The binder covered a mostly helical, arginine-rich surface on a MerR-type helix-turn-helix domain protein from Actinomycetes. Every structure and outcome here came from a prediction model, and nobody measured binding.

Target sequence: MTSAIAPGSEPDDARLREALRLASIPRSDNLGPADGPGTAGWDIATTADRLGVSAHTLRYYERIGLVRVDRDALGHRHYDTAAVRRLVFLTRMRTSGMPIRDLRRYIELVEAGRDTVPERLALLTEHREGLRARIDELRLALAATEYKIAGYTRELEGQAVPDNINTPNTNISSTDKEIPS

Starting binder, a 71-residue minibinder: MKEYKLIATVGDKTYELYLEADPDEEDDEIAEFEYDGETYEIAFNPRGSLNNYEVFSESDAPPVTVEVEEL

This is the structural model for those sequences.
């Protein structure tokens, strides 16, 4: 639990569904007009809301060189499709646990030209392995949770039935495996 | 322009930081402190609808809490 989580910043159901909707777009370079800012662009508040991050985060990413952000005629930040695609990528990497230091290195490599592609691949490959390990841990946690839920569900159903004739839950333990509590 | 005091706590250490911020400005005002060899940046803007600040570091550790006082 060492990752910095902004105080008062937490996803709600609407923000989570929007982030998942963006993730289900087949390719980030294929954003349609309904899925992105179009030619008008988004202001910082809209961009923050749509991506589920704080405006502080968006300004920080710009300040440390992770994204280039245009300004409109009044001097306010204006996020075009290219900026939003970059920010979707950055947000995904951060949420999945890539430290800022590694993300800055990745962007530096991208900007240095194609000769750095092997190092970019190595960086992303290592991150992928970390992601896979965390997914496996979550799968184990989910299995343990489901095992406990099934046990308590059977217990409550036995309390609601005066005798032990309760056959609907006998199929919950399909593997005969026991998960340590 | 208004003056603000930021009280940042990391582990058992506390840092008092002072800055001036214009509620009409879009950009964050930046306060910095150093803990355990790493620089932390507190980005502050009084216009924040949900949160007036956020803390950044390159290593993401350890967590920092901030109290904001308008002076």
């Amino acid at each position: 639990m060492t990752s910095a989580i902004a105080p008062g910043s937490e996803p709600d159901d609407a923000r989570l569904r929007e982030a998942l909707r963006l993730a289900s777009i087949p390719r980030s370079d294929n954003l349609g007009p309904a899925d992105g800012p179009g030619t008008a662009g988004w202001d910082i508040a809209t961009t923050a809301d749509r991506l589920g991050v704080s405006a502080h985060t968006l300004r920080y990413y710009e300040r440390i060189g992770l994204v280039r952000v245009d300004r409109d005629a009044l001097g306010h930040r204006h996020y075009d499709t290219a900026a939003v695609r970059r920010l979707v990528f950055l947000t995904r990497m951060r949420t999945s646990g890539m430290p800022i230091r590694d993300l800055r290195r990745y962007i530096e490599l991208v900007e240095a030209g194609r000769d750095t592609v092997p190092e970019r691949l190595a960086l992303l490959t290592e991150h992928r392995e970390g992601l896979r390990a965390r997914i496996d841990e979550l799968r184990l946690a989910l299995a343990a949770t489901e095992y406990k839920i099934a046990g308590y569900t059977r217990e409550l159903e036995g309390q609601a039935v005066p005798d032990n004739i309760n056959t609907p839950n006998t199929n919950i333990s399909s593997t005969d495996k026991e998960i340590p509590s | 322009m208004k003056e603000y005091k930021l009280i940042a706590t990391v582990g058992d250490k506390t840092y008092e930081l002072y800055l001036e911020a214009d509620p009409d400005e879009e950009d964050d005002e930046i306060a910095e402190f150093e803990y355990d060899g790493e620089t932390y940046e507190i980005a502050f803007n009084p216009r924040g609808s949900l949160n007036n600040y956020e803390v950044f570091s390159e290593s993401d550790a350890p967590p920092v809490t901030v109290e904001v006082e308008e002076l």

The target presented H56, T57, R59, Y60 and R63 along a helix, with S54 just before it, R77 on a strand, and a second patch of R94, I100, R101 and R104. The binder met these with strands and acidic loops. Each mutant was made from, and compared with, the best design so far, called the parent. Edits always refer to the binder.

The first mutant was E58L, at a loop glutamate that formed salt bridges with target R101 and R104. It was predicted to bind more tightly and became the parent. The leucine packed against target I100, R101 and R104, its backbone hydrogen-bonded to those of I100 and R101, and binder E38 took up a bridge to R101. Arginine has a long aliphatic stem, which probably helped this patch accommodate a hydrophobic residue.

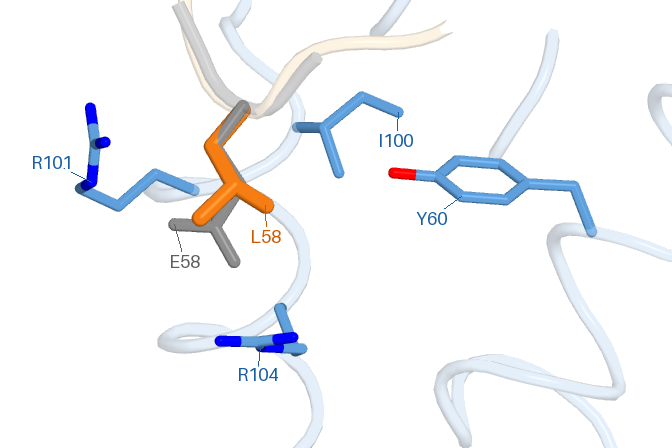
E58L beside target I100, R101 and R104, with the old side chain gray, the new one orange and target residues blue. Dashes in these pictures mark polar contacts in a single prediction; the text follows the consensus of the predictions, so the two can differ.

N45R/N51K changed two loop asparagines: N45 grazed target H56 and R59, and N51 made a backbone hydrogen bond to H56. The mutant was far less likely to bind, by the model, which found no reliable placement for it. Two added positive charges near target R59 plausibly caused repulsion.

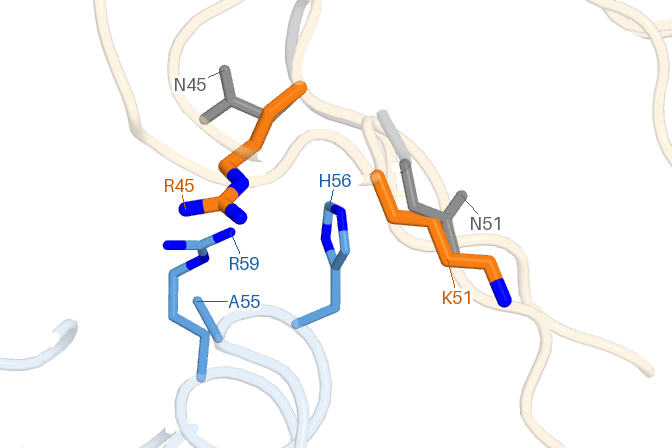
N45R/N51K overlaid on the parent's pose, near target H56 and R59.

E29N/N45D combined a strand position lacking steady contacts with that same lightly touching N45. The pair was expected to enhance affinity and was carried forward. Binder D45 and D27 both gained salt bridges to target R59, although binder L58 lost touch with I100. N29 stayed out of contact, so the acid at 45 seemed the likelier cause, but it was not tested alone.

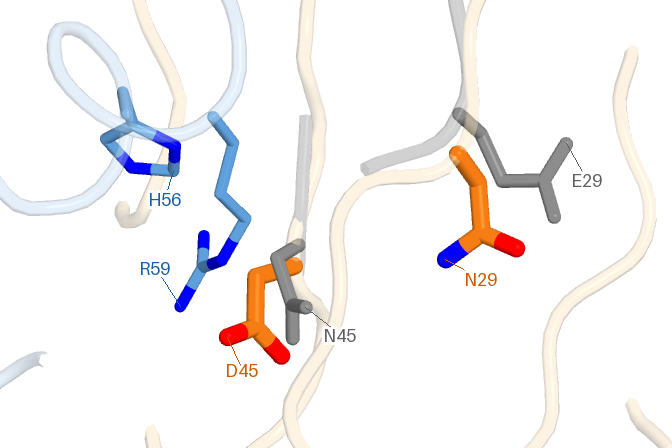
E29N/N45D with target H56 and R59.

In E38D/I42V/E54Q, E38 had bridged to target R101, I42 had no steady partner, and E54 had hydrogen-bonded to target S54 and T57 while resting on H56. Predicted binding hardly moved, and the parent stayed. D38 kept its bridge, and Q54 held S54 and H56 but not T57, suggesting that position 54 could do without a charge.

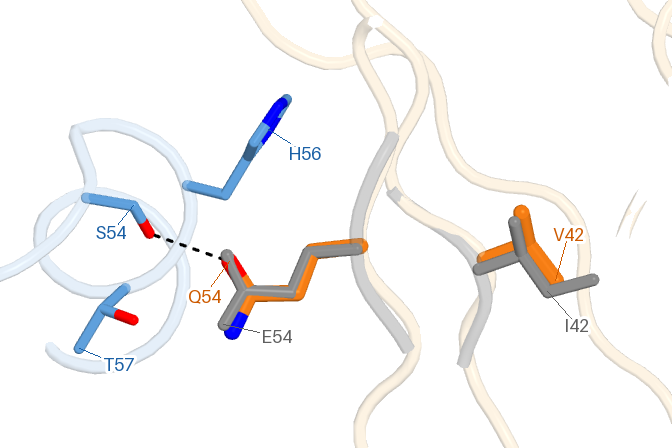
The I42V and E54Q edits with target S54, H56 and T57.

E38Q/A43K/F56L altered the acid paired with target R101, an alanine that brushed H56 and R63, and the phenylalanine lying on target H56, T57 and Y60. The combination was predicted to diminish binding sharply, leaving no dependable pose. The lost acid, the added lysine or the missing ring could each have contributed.

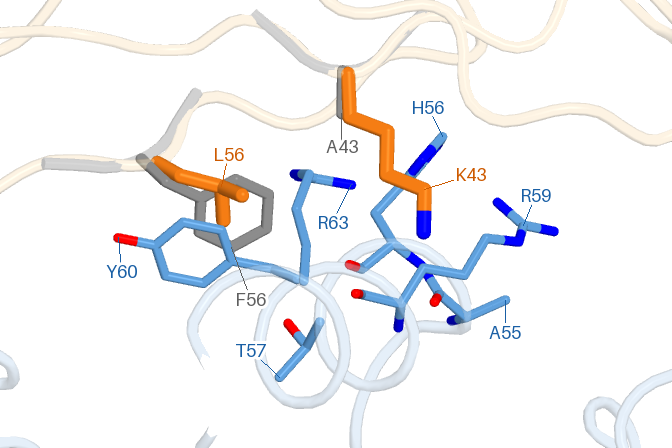
A43K and F56L superposed on the parent's pose, near target H56, T57, R59, Y60 and R63.

D28M replaced a loop aspartate that hydrogen-bonded to target H56 and bridged to R59. This mutant was predicted to bind much more weakly. The methionine lay against target R63 instead, and neighbouring binder D27 lost its bridges to R59 and R77. The carboxylate had apparently anchored the loop in a way that nonpolar packing could not.

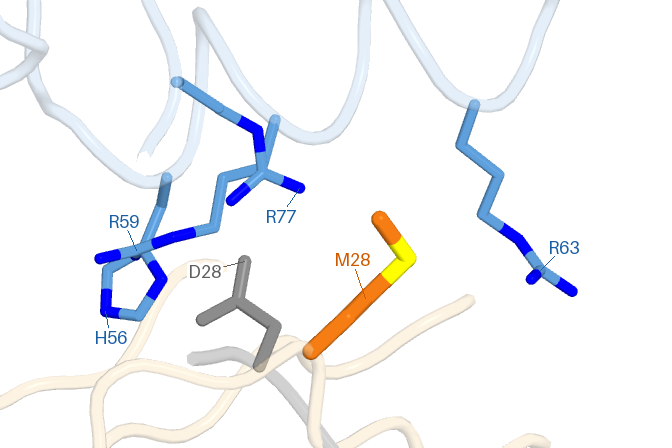
D28M among target H56, R59, R63 and R77.

E41Y/E54Q/L58E changed a strand glutamate that packed on target Y60 and bridged to R63, the hydrogen-bonding E54, and the leucine against R101 and R104. These edits were expected to reduce affinity. Y41 packed on target Y60, R63 and I64 without a salt bridge, Q54 again missed T57, and E58 bridged to R104 but lacked the backbone bond to R101. Undoing the earlier gain at 58 probably explained part of the drop.

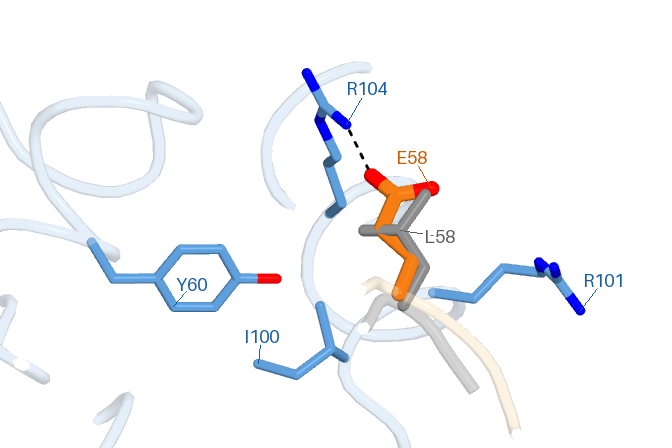
L58E with target Y60, I100, R101 and R104.

S59D put an acid in place of a loop serine that only skimmed target R101. The mutant was about as likely to bind as the parent, by the model, and was not kept. D59 bridged to R101 while binder E38 let go of it, so one ion pair may simply have replaced another.

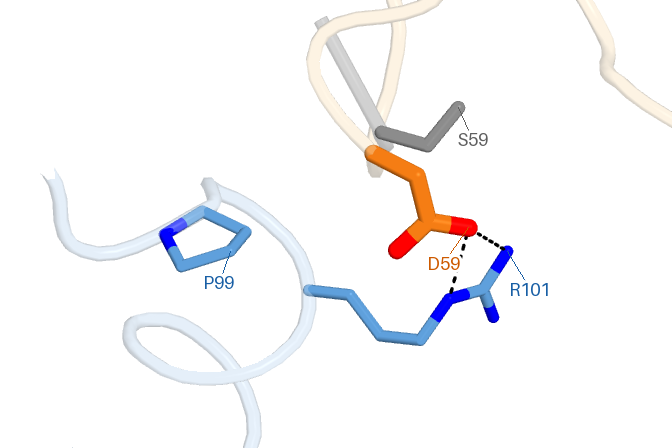
S59D next to target P99 and R101.

E25D shortened a loop residue with no steady target contact. Expected affinity was essentially unchanged, and the parent remained. D25 made no steady contact either, as one might expect when the same charge stays at the periphery.

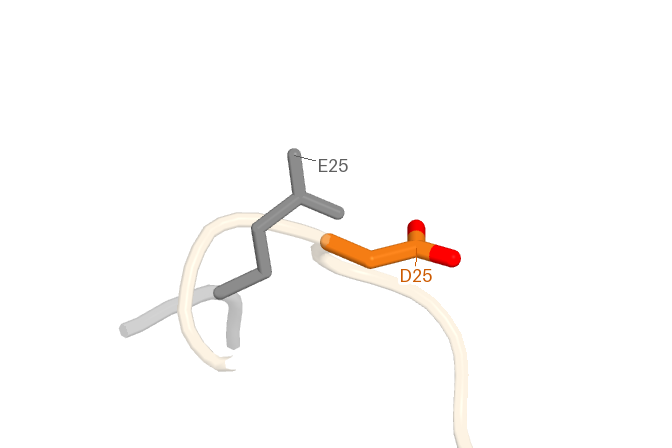
E25D, with no target residue near enough to be drawn.

E41L changed only the glutamate that touched target Y60 and bridged to R63. It was predicted to diminish binding severely. Leucine still packed on Y60 but could not pair with R63, which pointed to the charge as the valuable part of E41.

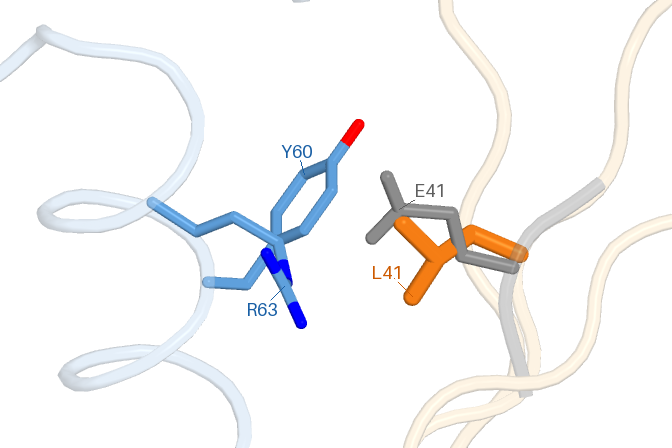
E41L facing target Y60 and R63.

D28S/F56R exchanged the aspartate bound to target H56 and R59 and the ring on target H56, T57 and Y60. By the model, binding became far less likely, and no convincing complex emerged. Removing an acid while bringing an arginine to a basic surface probably worked against it, though the two effects could not be separated.

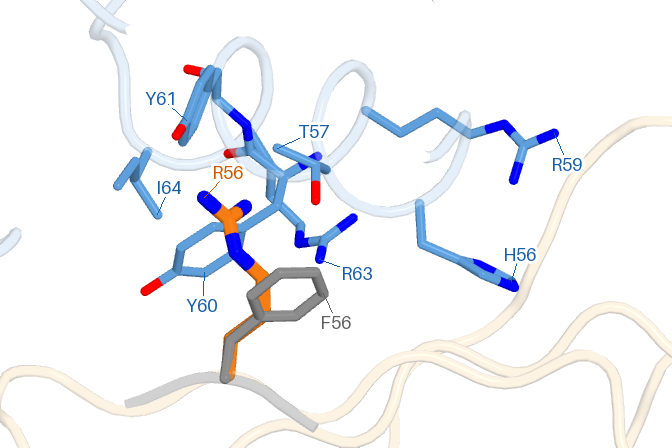
F56R laid onto the parent's pose, near target H56, T57, R59, Y60 and R63.

I30M altered a strand isoleucine that leaned on target R63. The mutant was predicted to bind more weakly. Methionine leaned on R63 too, and elsewhere binder L58 lost its packing on R104 while a few other contacts appeared. These shifts gave no clear explanation; perhaps the stiffer, branched isoleucine fitted better.

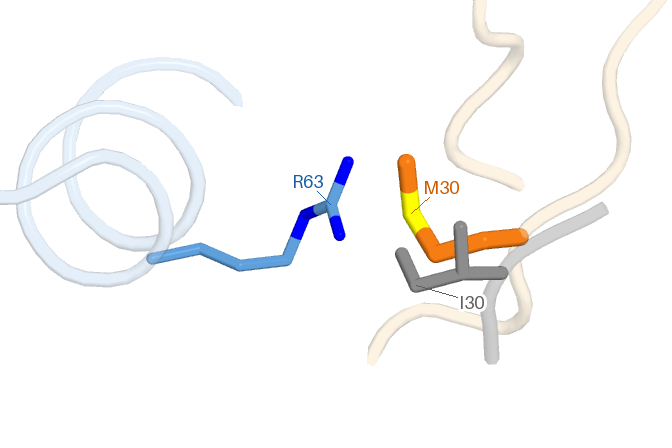
I30M against target R63.

D45T/E54S/L58V involved the bridge to target R59, the hydrogen bonds to S54 and T57, and the packing on R101 and R104. Together they were expected to reduce affinity greatly. T45 hydrogen-bonded to target H56 instead, the serine at 54 only packed on H56, and V58 kept just its backbone bond to R101. The shorter side chains at 54 and 58 seemed unable to reach their old partners.

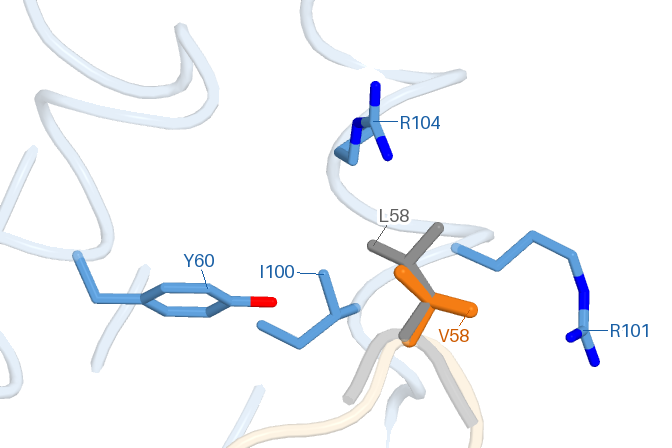
L58V with target Y60, I100, R101 and R104.

In I30D/N52T/Y53N, the old residues had packed on target R63, hydrogen-bonded to target H56 and glanced off H56, respectively. The model judged this mutant much less likely to bind and could not settle on a pose. Even an acid beside R63 did not save the combination, though which edit did the harm was unclear.

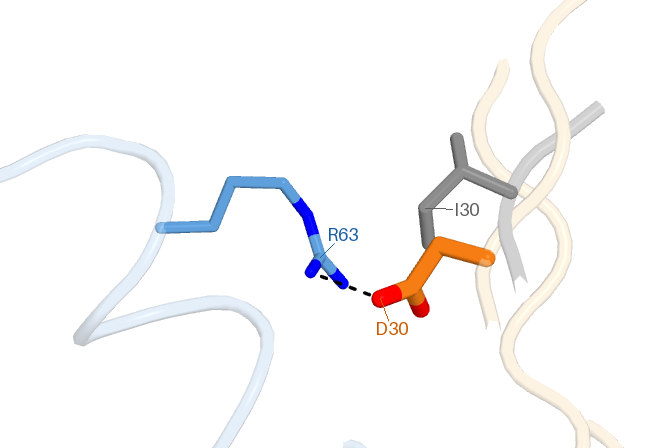
I30D beside target R63.

D45S/E54D/F56L changed the partner of target R59, the glutamate reaching S54 and T57, and the ring over target H56, T57 and Y60. Much weaker binding was predicted, again without a trustworthy pose. Several contacts around one helix were disturbed at once, so no single edit could be blamed.

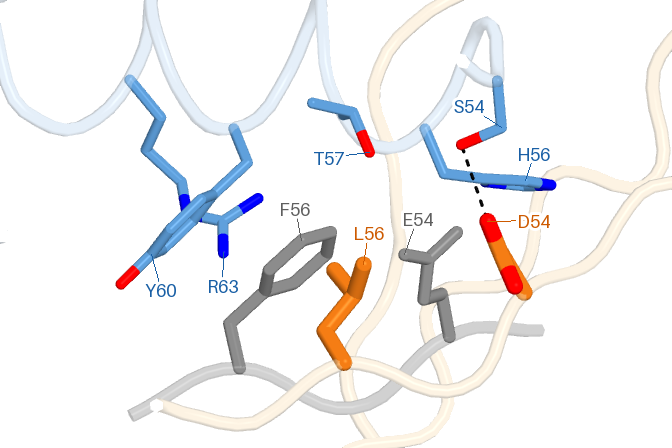
E54D and F56L with target S54, H56, T57, Y60 and R63.

E26D/F56L/L58A trimmed a loop glutamate then bridging to target R59, the same phenylalanine, and the leucine on R101 and R104. This was predicted to diminish binding considerably. D26 kept its bridge, but L56 touched only target Y60 and A58 merely grazed its patch, so lost packing was the likely cause.

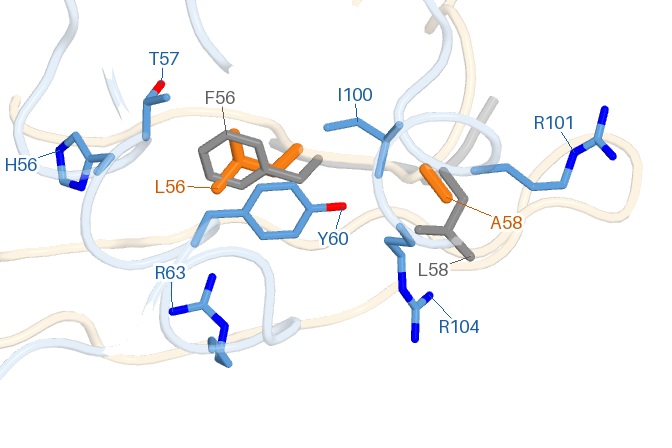
F56L and L58A near target H56, T57, Y60, I100, R101 and R104.

E41L/S59D paired edits at the glutamate on target Y60 and R63 and the serine near R101. Expected affinity fell steeply. L41 again kept only Y60, while D59 bridged to target R94 and contacted P99 and the I100 backbone. Binder E32 picked up R63, but evidently did not make up for E41, whose replacement alone had been similarly costly.

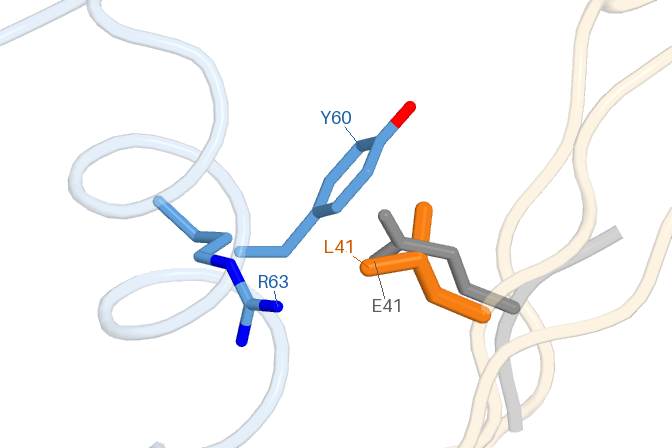
E41L with target Y60 and R63.

E54Q/S59D/P62E changed the glutamate on target S54, H56 and T57, the serine skimming R101, and a loop proline without steady contacts. It was predicted to boost binding and became the parent. Q54 kept both hydrogen bonds, D59 packed on and bridged to target R101, and binder L58 regained I100. E62 found no steady partner. Since S59D alone had been neutral, the gain may have needed the combination or the extra negative charge at 62.

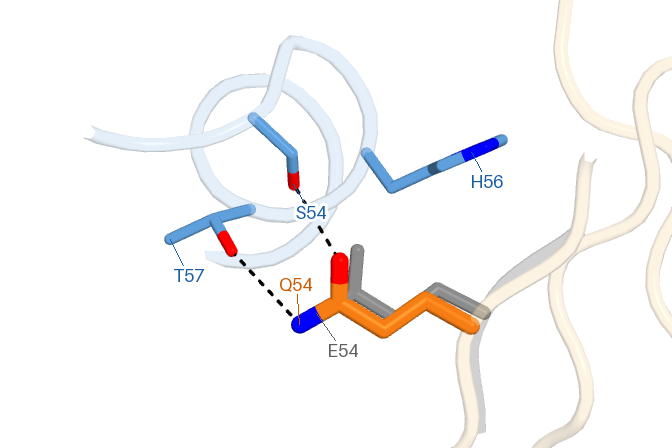
E54Q with target S54, H56 and T57.

That mutant was the best overall. It carried E29N/N45D/E54Q/E58L/S59D/P62E, had a confidently modelled interface, and was predicted to bind far more tightly than the starting design.

Final binder: MKEYKLIATVGDKTYELYLEADPDEEDDNIAEFEYDGETYEIAFDPRGSLNNYQVFSLDDAEPVTVEVEEL

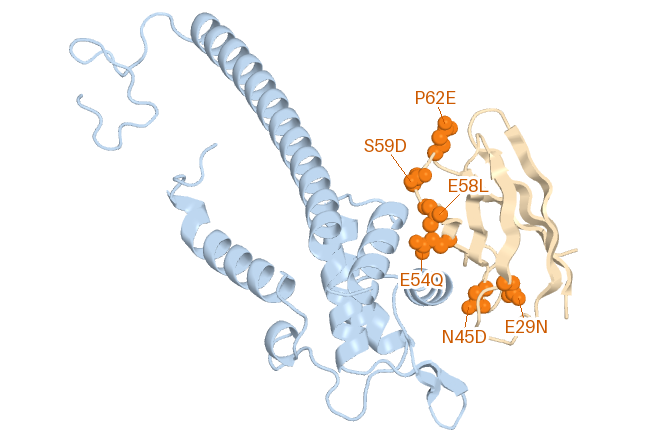
The final complex, with the target pale blue, the binder pale orange and side chains that differ from the start as orange spheres.

The predictions favored a binder that met this target's arginines with well-placed acids, above all binder D28 at target H56 and R59 and binder E41 at target Y60 and R63. Binder D59 and D60 added bridges to R101 and R94, and an acid at 45 came with one improvement. Between the charges, they favored nonpolar packing: binder I30 on target R63, L58 on I100, R101 and R104, and F56 on H56, T57 and Y60, although F56 was never changed alone. Binder position 54 did best with a long polar side chain, glutamate or glutamine, reaching target S54 and T57. The changes to avoid, by the model, were hydrophobic replacements at 28 or 41, smaller side chains at 54, 56 or 58, and new positive charges facing this already basic surface.